Designing a minibinder against a bacterial CatB-related O-acetyltransferase

The target, CatB-related O-acetyltransferase: MVFYKPYIYFKYKAKVSASAVLSRSTFLSENCTIHSKVVVANSSIGYGTYIGQKSKLANTHVGAYCSIANNVEVLPYTHPSSTFVSTHPAFFSVLKQAGFTYTTQQLFNEELFFDREKKIHLKIGNDVWIGTNVLIMGGIEIGDGAIIAAGSVVTKNVKAFDIVGGVPAKVINSRFNAEQIELLNKIQWWNRSPEWIKQNSELFKDIQVFEKAIEKSHPIV

The starting binder: MVLTVRVLANVFPDEEGGTYSVAVRVTFVDENGKELEKEEDFENLSEEEVKKIEKFWEKYKWLDIEDSEEYEKIKKEVLDKFDKLKEELKKR

Predicted starting complex, target first:
């Protein structure tokens, strides 16, 4: 299949490499950056998010301010590991992955969805950092503020602000303590306007400074 | 918790030129951080028709709202104008 490179311009400051491939169904927010040889299909990319070289995302919702490094890929398909005699799709799929099939019916749910109704394989929250060479299975959510270490294979949901790594990825640590995470989940700075964030950007250097400033000037409802 | 209204529009000029396709998404974020999204695709638009969407986008592209009565008022206003755009610009 050939992906088209739609020209996207509407006074948006999205930067799209000439060698990147985007589907017409992909939404790009302002100030996002799509680097060389990236493929993004049927996806939405939030404000300020960048996607590093050669990464391939399909049917993926990506929030704001994410740092997605090189060679990151979503893997939305699986094969039966039991009950079926064979793992070959000719015995369970109408999609003809091998160029042929023996079945006229889809006998196995081979697609992994986070949201089947909206056909979303993967949801990535806001302020997520995904390292180089990460593979992510479909059917999961990566929470706001999570960090995925380079070279990881992510097979399960990742909680907000967790740091995970490995094959399969496991929790290594959390970015902040429980009180700090509660504050960040309430304030949701990534949903604030870019003007507000710019005006307050000096506070982002230290979570303790941020906490004090936000509690003083912005009572939590 | 700051309530948010956002409008996003992506414009795709047709290969032959002279017309455009526009995908519009409106997002509301409530006090719990829950998002409500509405989307519409507009096809075969003239430059003047795209400008109508641009005016809508410019006015509402990102609003931080602290008062929930104001939020509900603006949410209704945005949805009503979005429905009006759909009625005016959805063509065969």
């Amino acid at each position: 299949m050939v992906f088209y490179k739609p020209y996207i311009y509407f006074k948006y400051k999205a930067k799209v490499s000439a060698s990147a491939v985007l589907s017409r169904s992909t939404f790009l927010s302002e100030n996002c950056t799509i680097h060389s040889k990236v493929v993004v299909a049927n996806s939405s990319i939030g404000y300020g998010t960048y996607i590093g070289q050669k990464s391939k995302l399909a049917n993926t919702h990506v929030g704001a301010y994410c740092s997605i490094a090189n060679n990151v890929e979503v893997l939305p398909y699986t094969h039966p590991s039991s009950t079926f005699v064979s793992t070959h799709p000719a015995f369970f799929s109408v999609l003809k992955q091998a160029g042929f099939t023996y079945t006229t019916q889809q006998l196995f749910n081979e697609e992994l969805f986070f949201d089947r109704e909206k056909k979303i394989h993967l949801k990535i929250g806001n302020d997520v950092w995904i390292g180089t060479n990460v593979l992510i299975m479909g059917g999961i959510e990566i929470g706001d503020g999570a960090i995925i270490a380079a070279g990881s294979v992510v097979t399960k949901n990742v909680k907000a602000f967790d740091i995970v790594g490995g094959v399969p990825a496991k929790v290594i640590n959390s970015r902040f303590n429980a009180e700090q995470i509660e504050l960040l989940n309430k304030i949701q700075w990534w949903n604030r306007s870019p003007e507000w964030i710019k005006q307050n950007s000096e506070l982002f250097k230290d979570i303790q400074v941020f906490e004090k400033a936000i509690e003083k000037s912005h009572p939590i409802v | 918790m700051v309530l948010t209204v956002r409008v996003l529009a992506n414009v795709f000029p047709d290969e032959e030129g002279g017309t455009y396709s526009v995908a519009v998404r409106v997002t509301f974020v409530d006090e719990n951080g829950k998002e409500l999204e509405k989307e519409e695709d507009f096809e075969n638009l003239s430059e003047e028709e795209v400008k109508k969407i641009e005016k809508f986008w410019e006015k509402y592209k990102w609003l931080d709202i602290e008062d929930s009565e104001e939020y509900e008022k603006i949410k209704k206003e945005v949805l009503d104008k979005f429905d009006k755009l759909k009625e005016e610009l959805k063509k065969r």

All structures and binding outcomes here are computed predictions, not measurements.

Design 1. It seems that D64L, when placed in the starting binder, is strongly unfavorable to predicted binding. Binder D64, on strand 4, rests against target R192 and S193 and hydrogen bonds to the backbone and side chain of S193. Leucine is similar in size, but its side chain cannot form such bonds, which probably explains why the binder no longer finds a reliable placement. The starting binder remains the current lead.

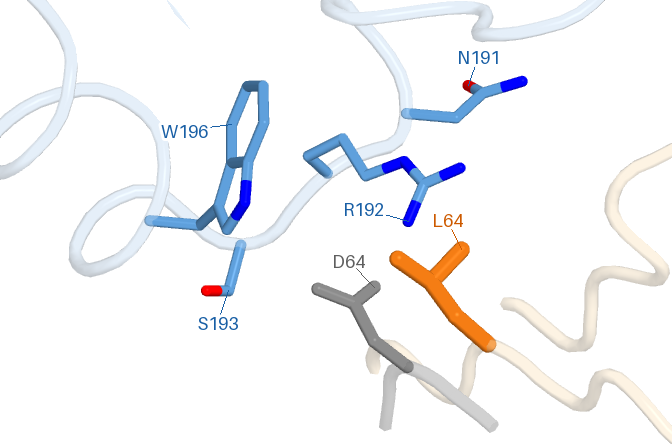
D64L beside target N191, R192, S193 and W196, with the old side chain in gray, the new one in orange and target residues in blue. Each close-up shows one of several predicted models, with close polar atoms joined by dashes; the text follows the consensus of the predictions, so the two can differ.

Design 2. With W62G, the binder is predicted to underperform the current lead by a wide margin. Binder W62, also on strand 4, lies against target Y47 and the stretch from N191 to P194, and hydrogen bonds to the N191 backbone. Glycine removes this broad ring surface and may also loosen the strand. No dependable complex emerges, and the edit is dropped.

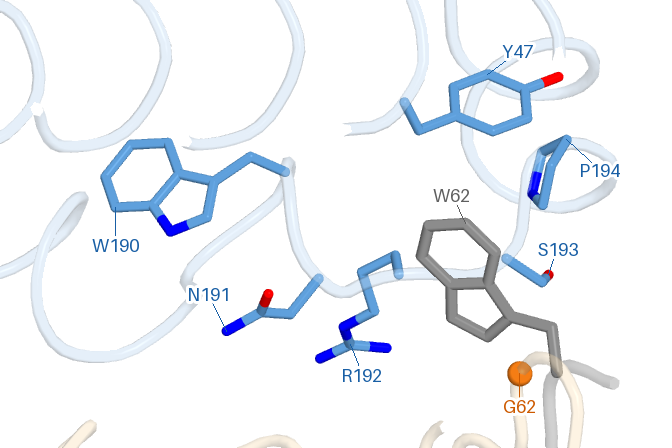
W62G with target Y47 and W190 through P194.

Design 3. Where V11L is made, the binder's modelled affinity is preserved. On strand 1, valine only grazes target Y7 and I8, while the longer leucine settles against Y9. Meanwhile, binder A9 loses its backbone hydrogen bond to target Y12, binder V29 leaves target N191, and binder E54 loses its salt bridge to target K11. The gain and losses may offset each other, and V11 stays.

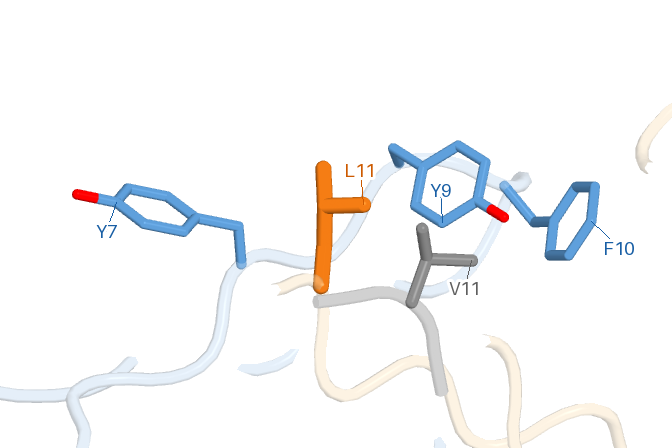
V11L with target Y7, Y9 and F10.

Design 4. Once W62D is introduced, the design is expected to become a much weaker binder. Aspartate is short, charged and costly to bury, a poor substitute for a ring spanning target Y47 and N191 to P194. As with glycine, the binder's placement becomes uncertain, suggesting that the shared problem is the missing tryptophan. W62 is kept.

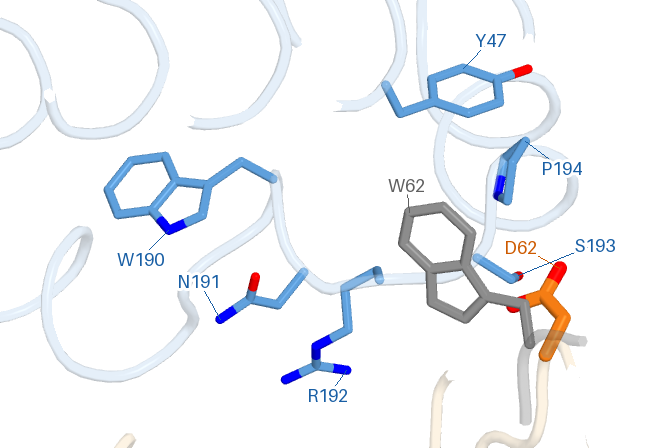
W62D with target Y47 and W190 through P194.

Design 5. For the M1V variant, the computed verdict is inconsequential. The binder's first residue sits in a loop, where methionine brushes target K186 and valine makes no lasting contact. Elsewhere, binder N32 gains a backbone hydrogen bond to target Q188, and binder V29 parts from target N191. This terminal side chain appears to contribute little, and the current lead stands.

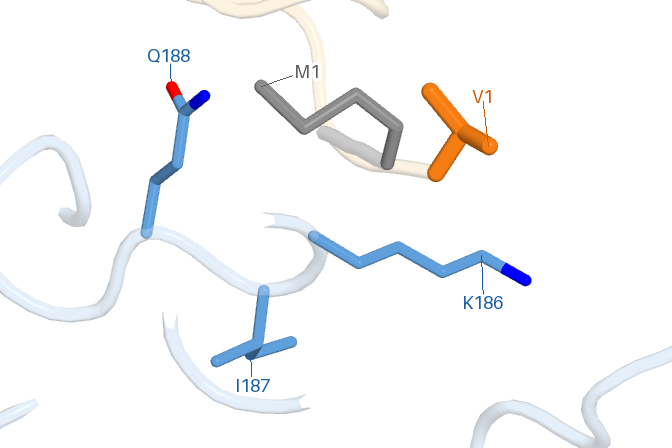
M1V with target K186, I187 and Q188.

Design 6. Placed in the current lead, N10I seems highly unfavorable to modelled binding. Binder N10, on strand 1, sits against target F27 and hydrogen bonds to the backbone of L28. Isoleucine could in principle suit an aromatic neighbor, but it is branched and has no amide to offer the backbone. Either feature may be why no convincing complex forms, and the edit is discarded.

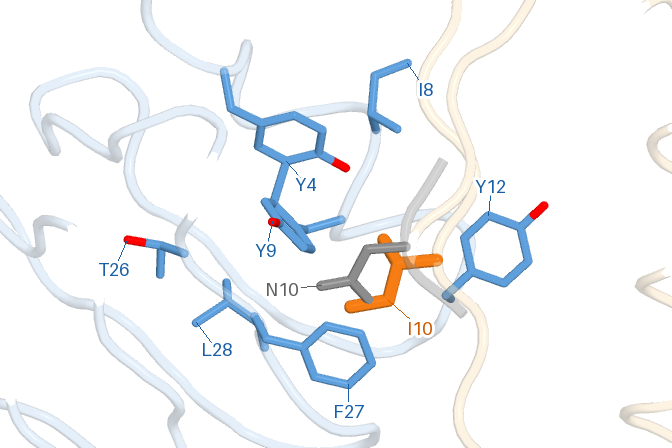
N10I among target residues including Y12, T26, F27 and L28.

Design 7. Carrying W57V, the binder is predicted to outperform the current lead by a wide margin. On helix 1, tryptophan leans on target Y12, whereas valine has no persistent partner on the target. Binder K61 now forms a salt bridge with target E30, although binder L8 loses contact with target L28. One plausible reading is that removing the bulky ring lets the nearby lysine reach the acid, so a smaller residue can help indirectly. W57V is carried forward into the current lead.

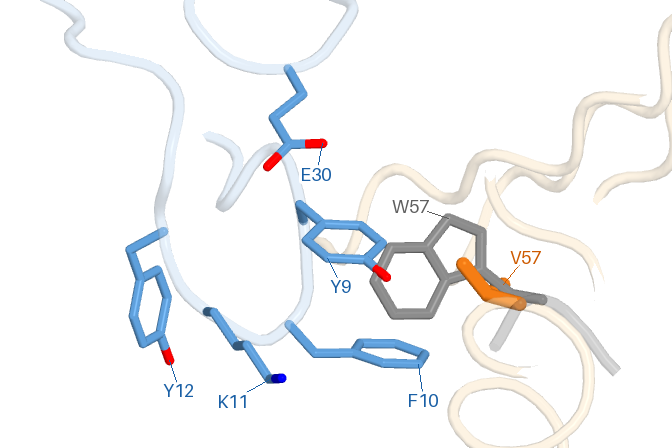
W57V with target Y9, F10, K11, Y12 and E30.

Design 8. Where E66D is made, predicted affinity holds steady. Binder E66, in a loop, touches target P219, and the shorter aspartate gives up that contact. Binder V11 gains packing and a backbone hydrogen bond with target Y12, and binder D14 forms a salt bridge with target R24. These additions bring no net benefit, so the edit is not adopted.

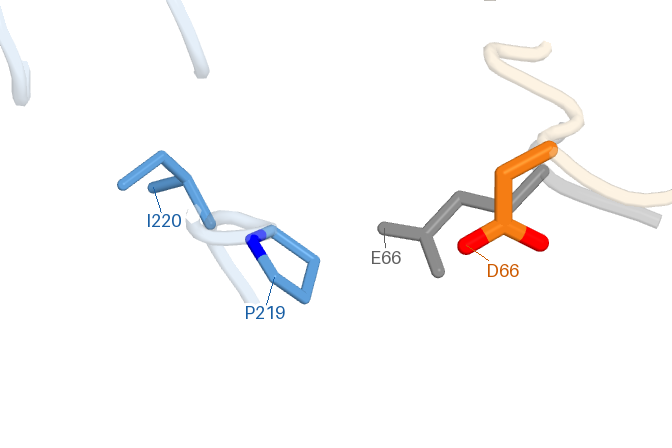
E66D with target P219 and I220.

Design 9. Once E66K is introduced, the modelled binder is neither tighter nor weaker. Lysine also lets go of target P219. Around target N191, binder V2 gains contact, while binder V29 loses its packing and binder T4 its hydrogen bond to the backbone. Since shortening and charge reversal are both tolerated, position 66 is probably peripheral. The current lead keeps E66.

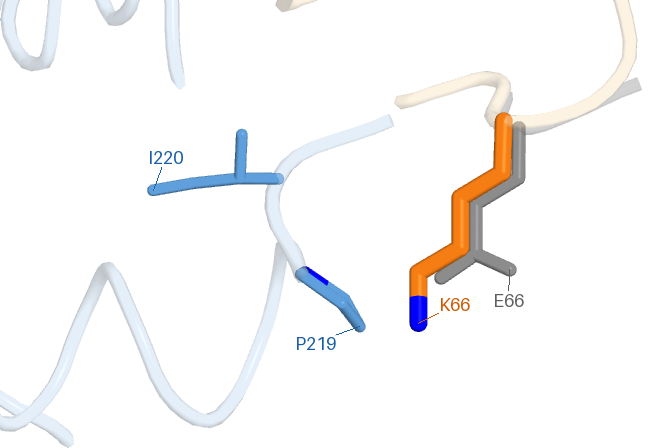
E66K with target P219 and I220.

Design 10. The predicted verdict on I53L is that it makes little difference. Neither isoleucine nor leucine at this helix 1 position engages the target consistently, and the swap conserves size and hydrophobicity. The salt bridge from binder D14 to target R24 appears here too, again without a clear gain. I53 stays.

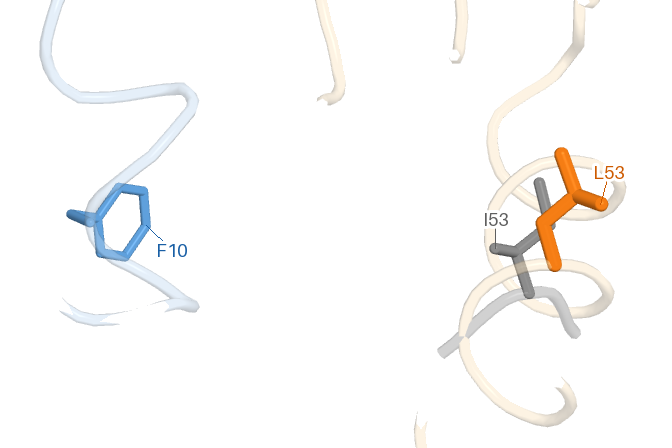
I53L with target F10.

Design 11. It seems that K61R, when placed in the current lead, is favorable to predicted binding. Lysine in this binder loop forms a salt bridge with target E30. Arginine keeps that bridge, adds another to target E195, and lies against target Y12 and E30. Its broad, flat guanidinium group likely suits a site where acids lie beside an aromatic ring. Binder R6 also gains a hydrogen bond to target N191. The current lead becomes W57V+K61R.

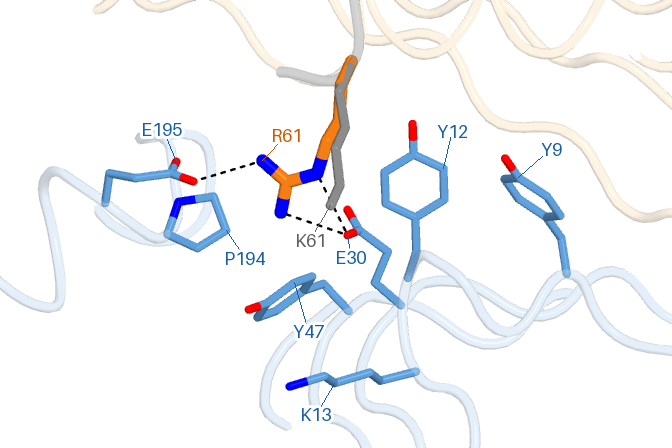
K61R among target residues including Y12, E30, Y47 and E195.

Design 12. With K86I, the binder is computed to perform like the current lead. Position 86 lies on helix 2, where neither side chain holds a contact with the target. Binder F12 loses its packing against target R24, at no evident cost. The edit is left out.

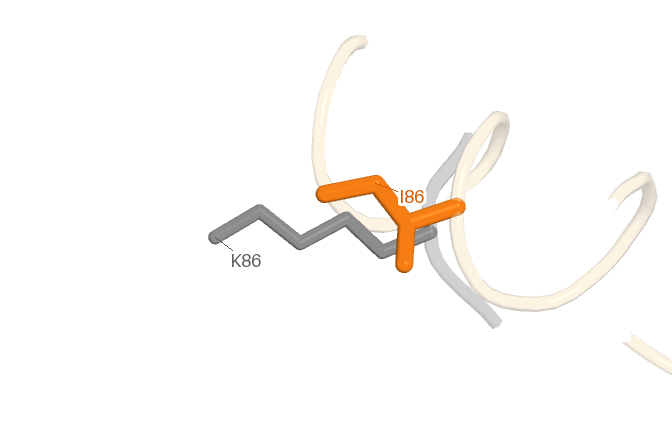
K86I, with no target residue near enough to be drawn.

Design 13. Where D64L is made, now on top of W57V+K61R, predicted affinity falls steeply. The aspartate still lies against target R192 and S193 and hydrogen bonds to S193, and with leucine the binder again lacks a trustworthy placement. The gains around binder position 61 apparently cannot replace this polar anchor, so D64 is retained.

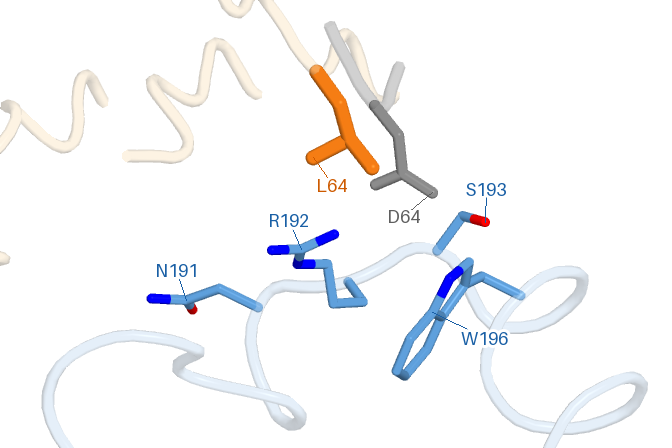
D64L with target N191, R192, S193 and W196.

Design 14. Once A9K is introduced, the design becomes a weaker binder in the prediction. Alanine on strand 1 only skims target F27. Lysine reaches target Y12 but brings its positive charge close to target K11. Binder F12, P13 and R61 also lose their packing against target P6, Y7 and Y12, respectively. Repulsion and crowding are both plausible causes, and A9 stays.

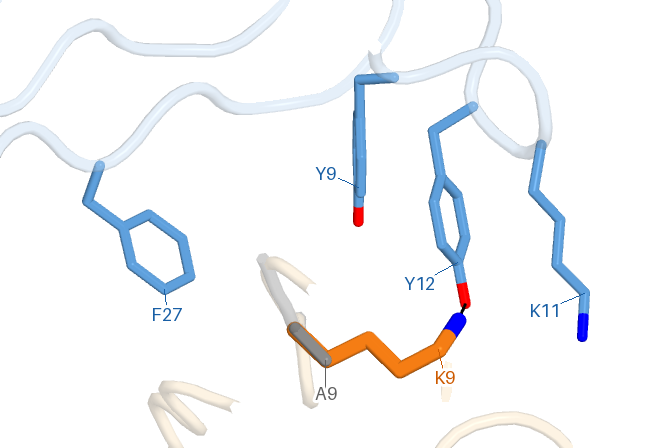
A9K with target Y9, K11, Y12 and F27.

Design 15. For the R61A variant, the computed verdict is severely detrimental. Alanine keeps neither the arginine's salt bridges to target E30 and E195 nor its packing against Y12 and E30, and binder R6 loses its hydrogen bond to target N191. Together with K61R, this suggests that a long, positive side chain matters in this loop. The edit is rejected.

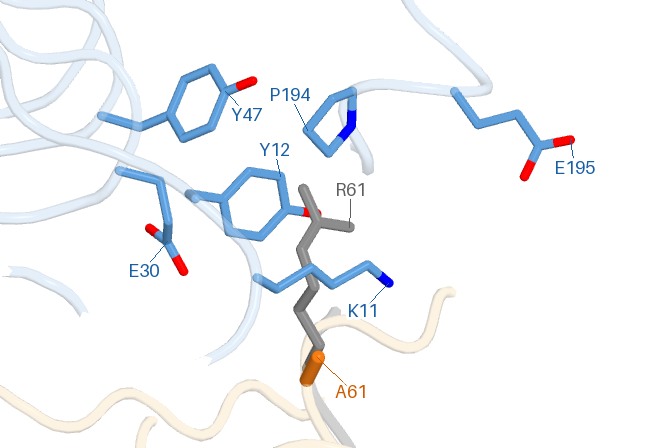
R61A among target residues including Y12, E30, Y47 and E195.

The best design overall is W57V+K61R, predicted to bind far better than the starting binder and modelled with a confident interface: MVLTVRVLANVFPDEEGGTYSVAVRVTFVDENGKELEKEEDFENLSEEEVKKIEKFVEKYRWLDIEDSEEYEKIKKEVLDKFDKLKEELKKR

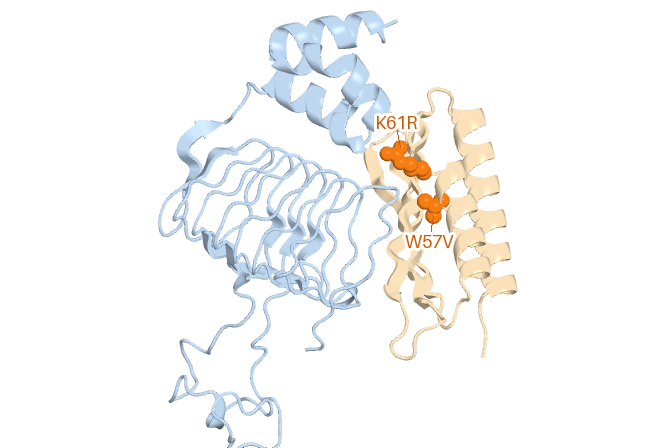
The whole final complex, with the target in pale blue, the binder in pale orange and the W57V+K61R side chains as orange spheres.

The predictions favor a binder that holds both the target's N191 to E195 stretch and its F27 to E30 loop. At binder position 62 they favor a broad aromatic tryptophan against target Y47 and N191 to P194. They favor small hydrogen bonding side chains at binder positions 64 and 10: aspartate for target S193, and asparagine for the target L28 backbone beside F27. At binder position 61, arginine links target E30 and E195 and is preferred to lysine, while at nearby position 57 compact valine is much preferred to tryptophan.

The predictions disfavor hydrophobic replacements for binder N10 or D64, shrinking binder W62 or R61, and a long positive side chain at binder position 9, near target K11. The edits tried at binder positions 1, 11, 53, 66 and 86 leave predicted binding about the same, even when new contacts appear.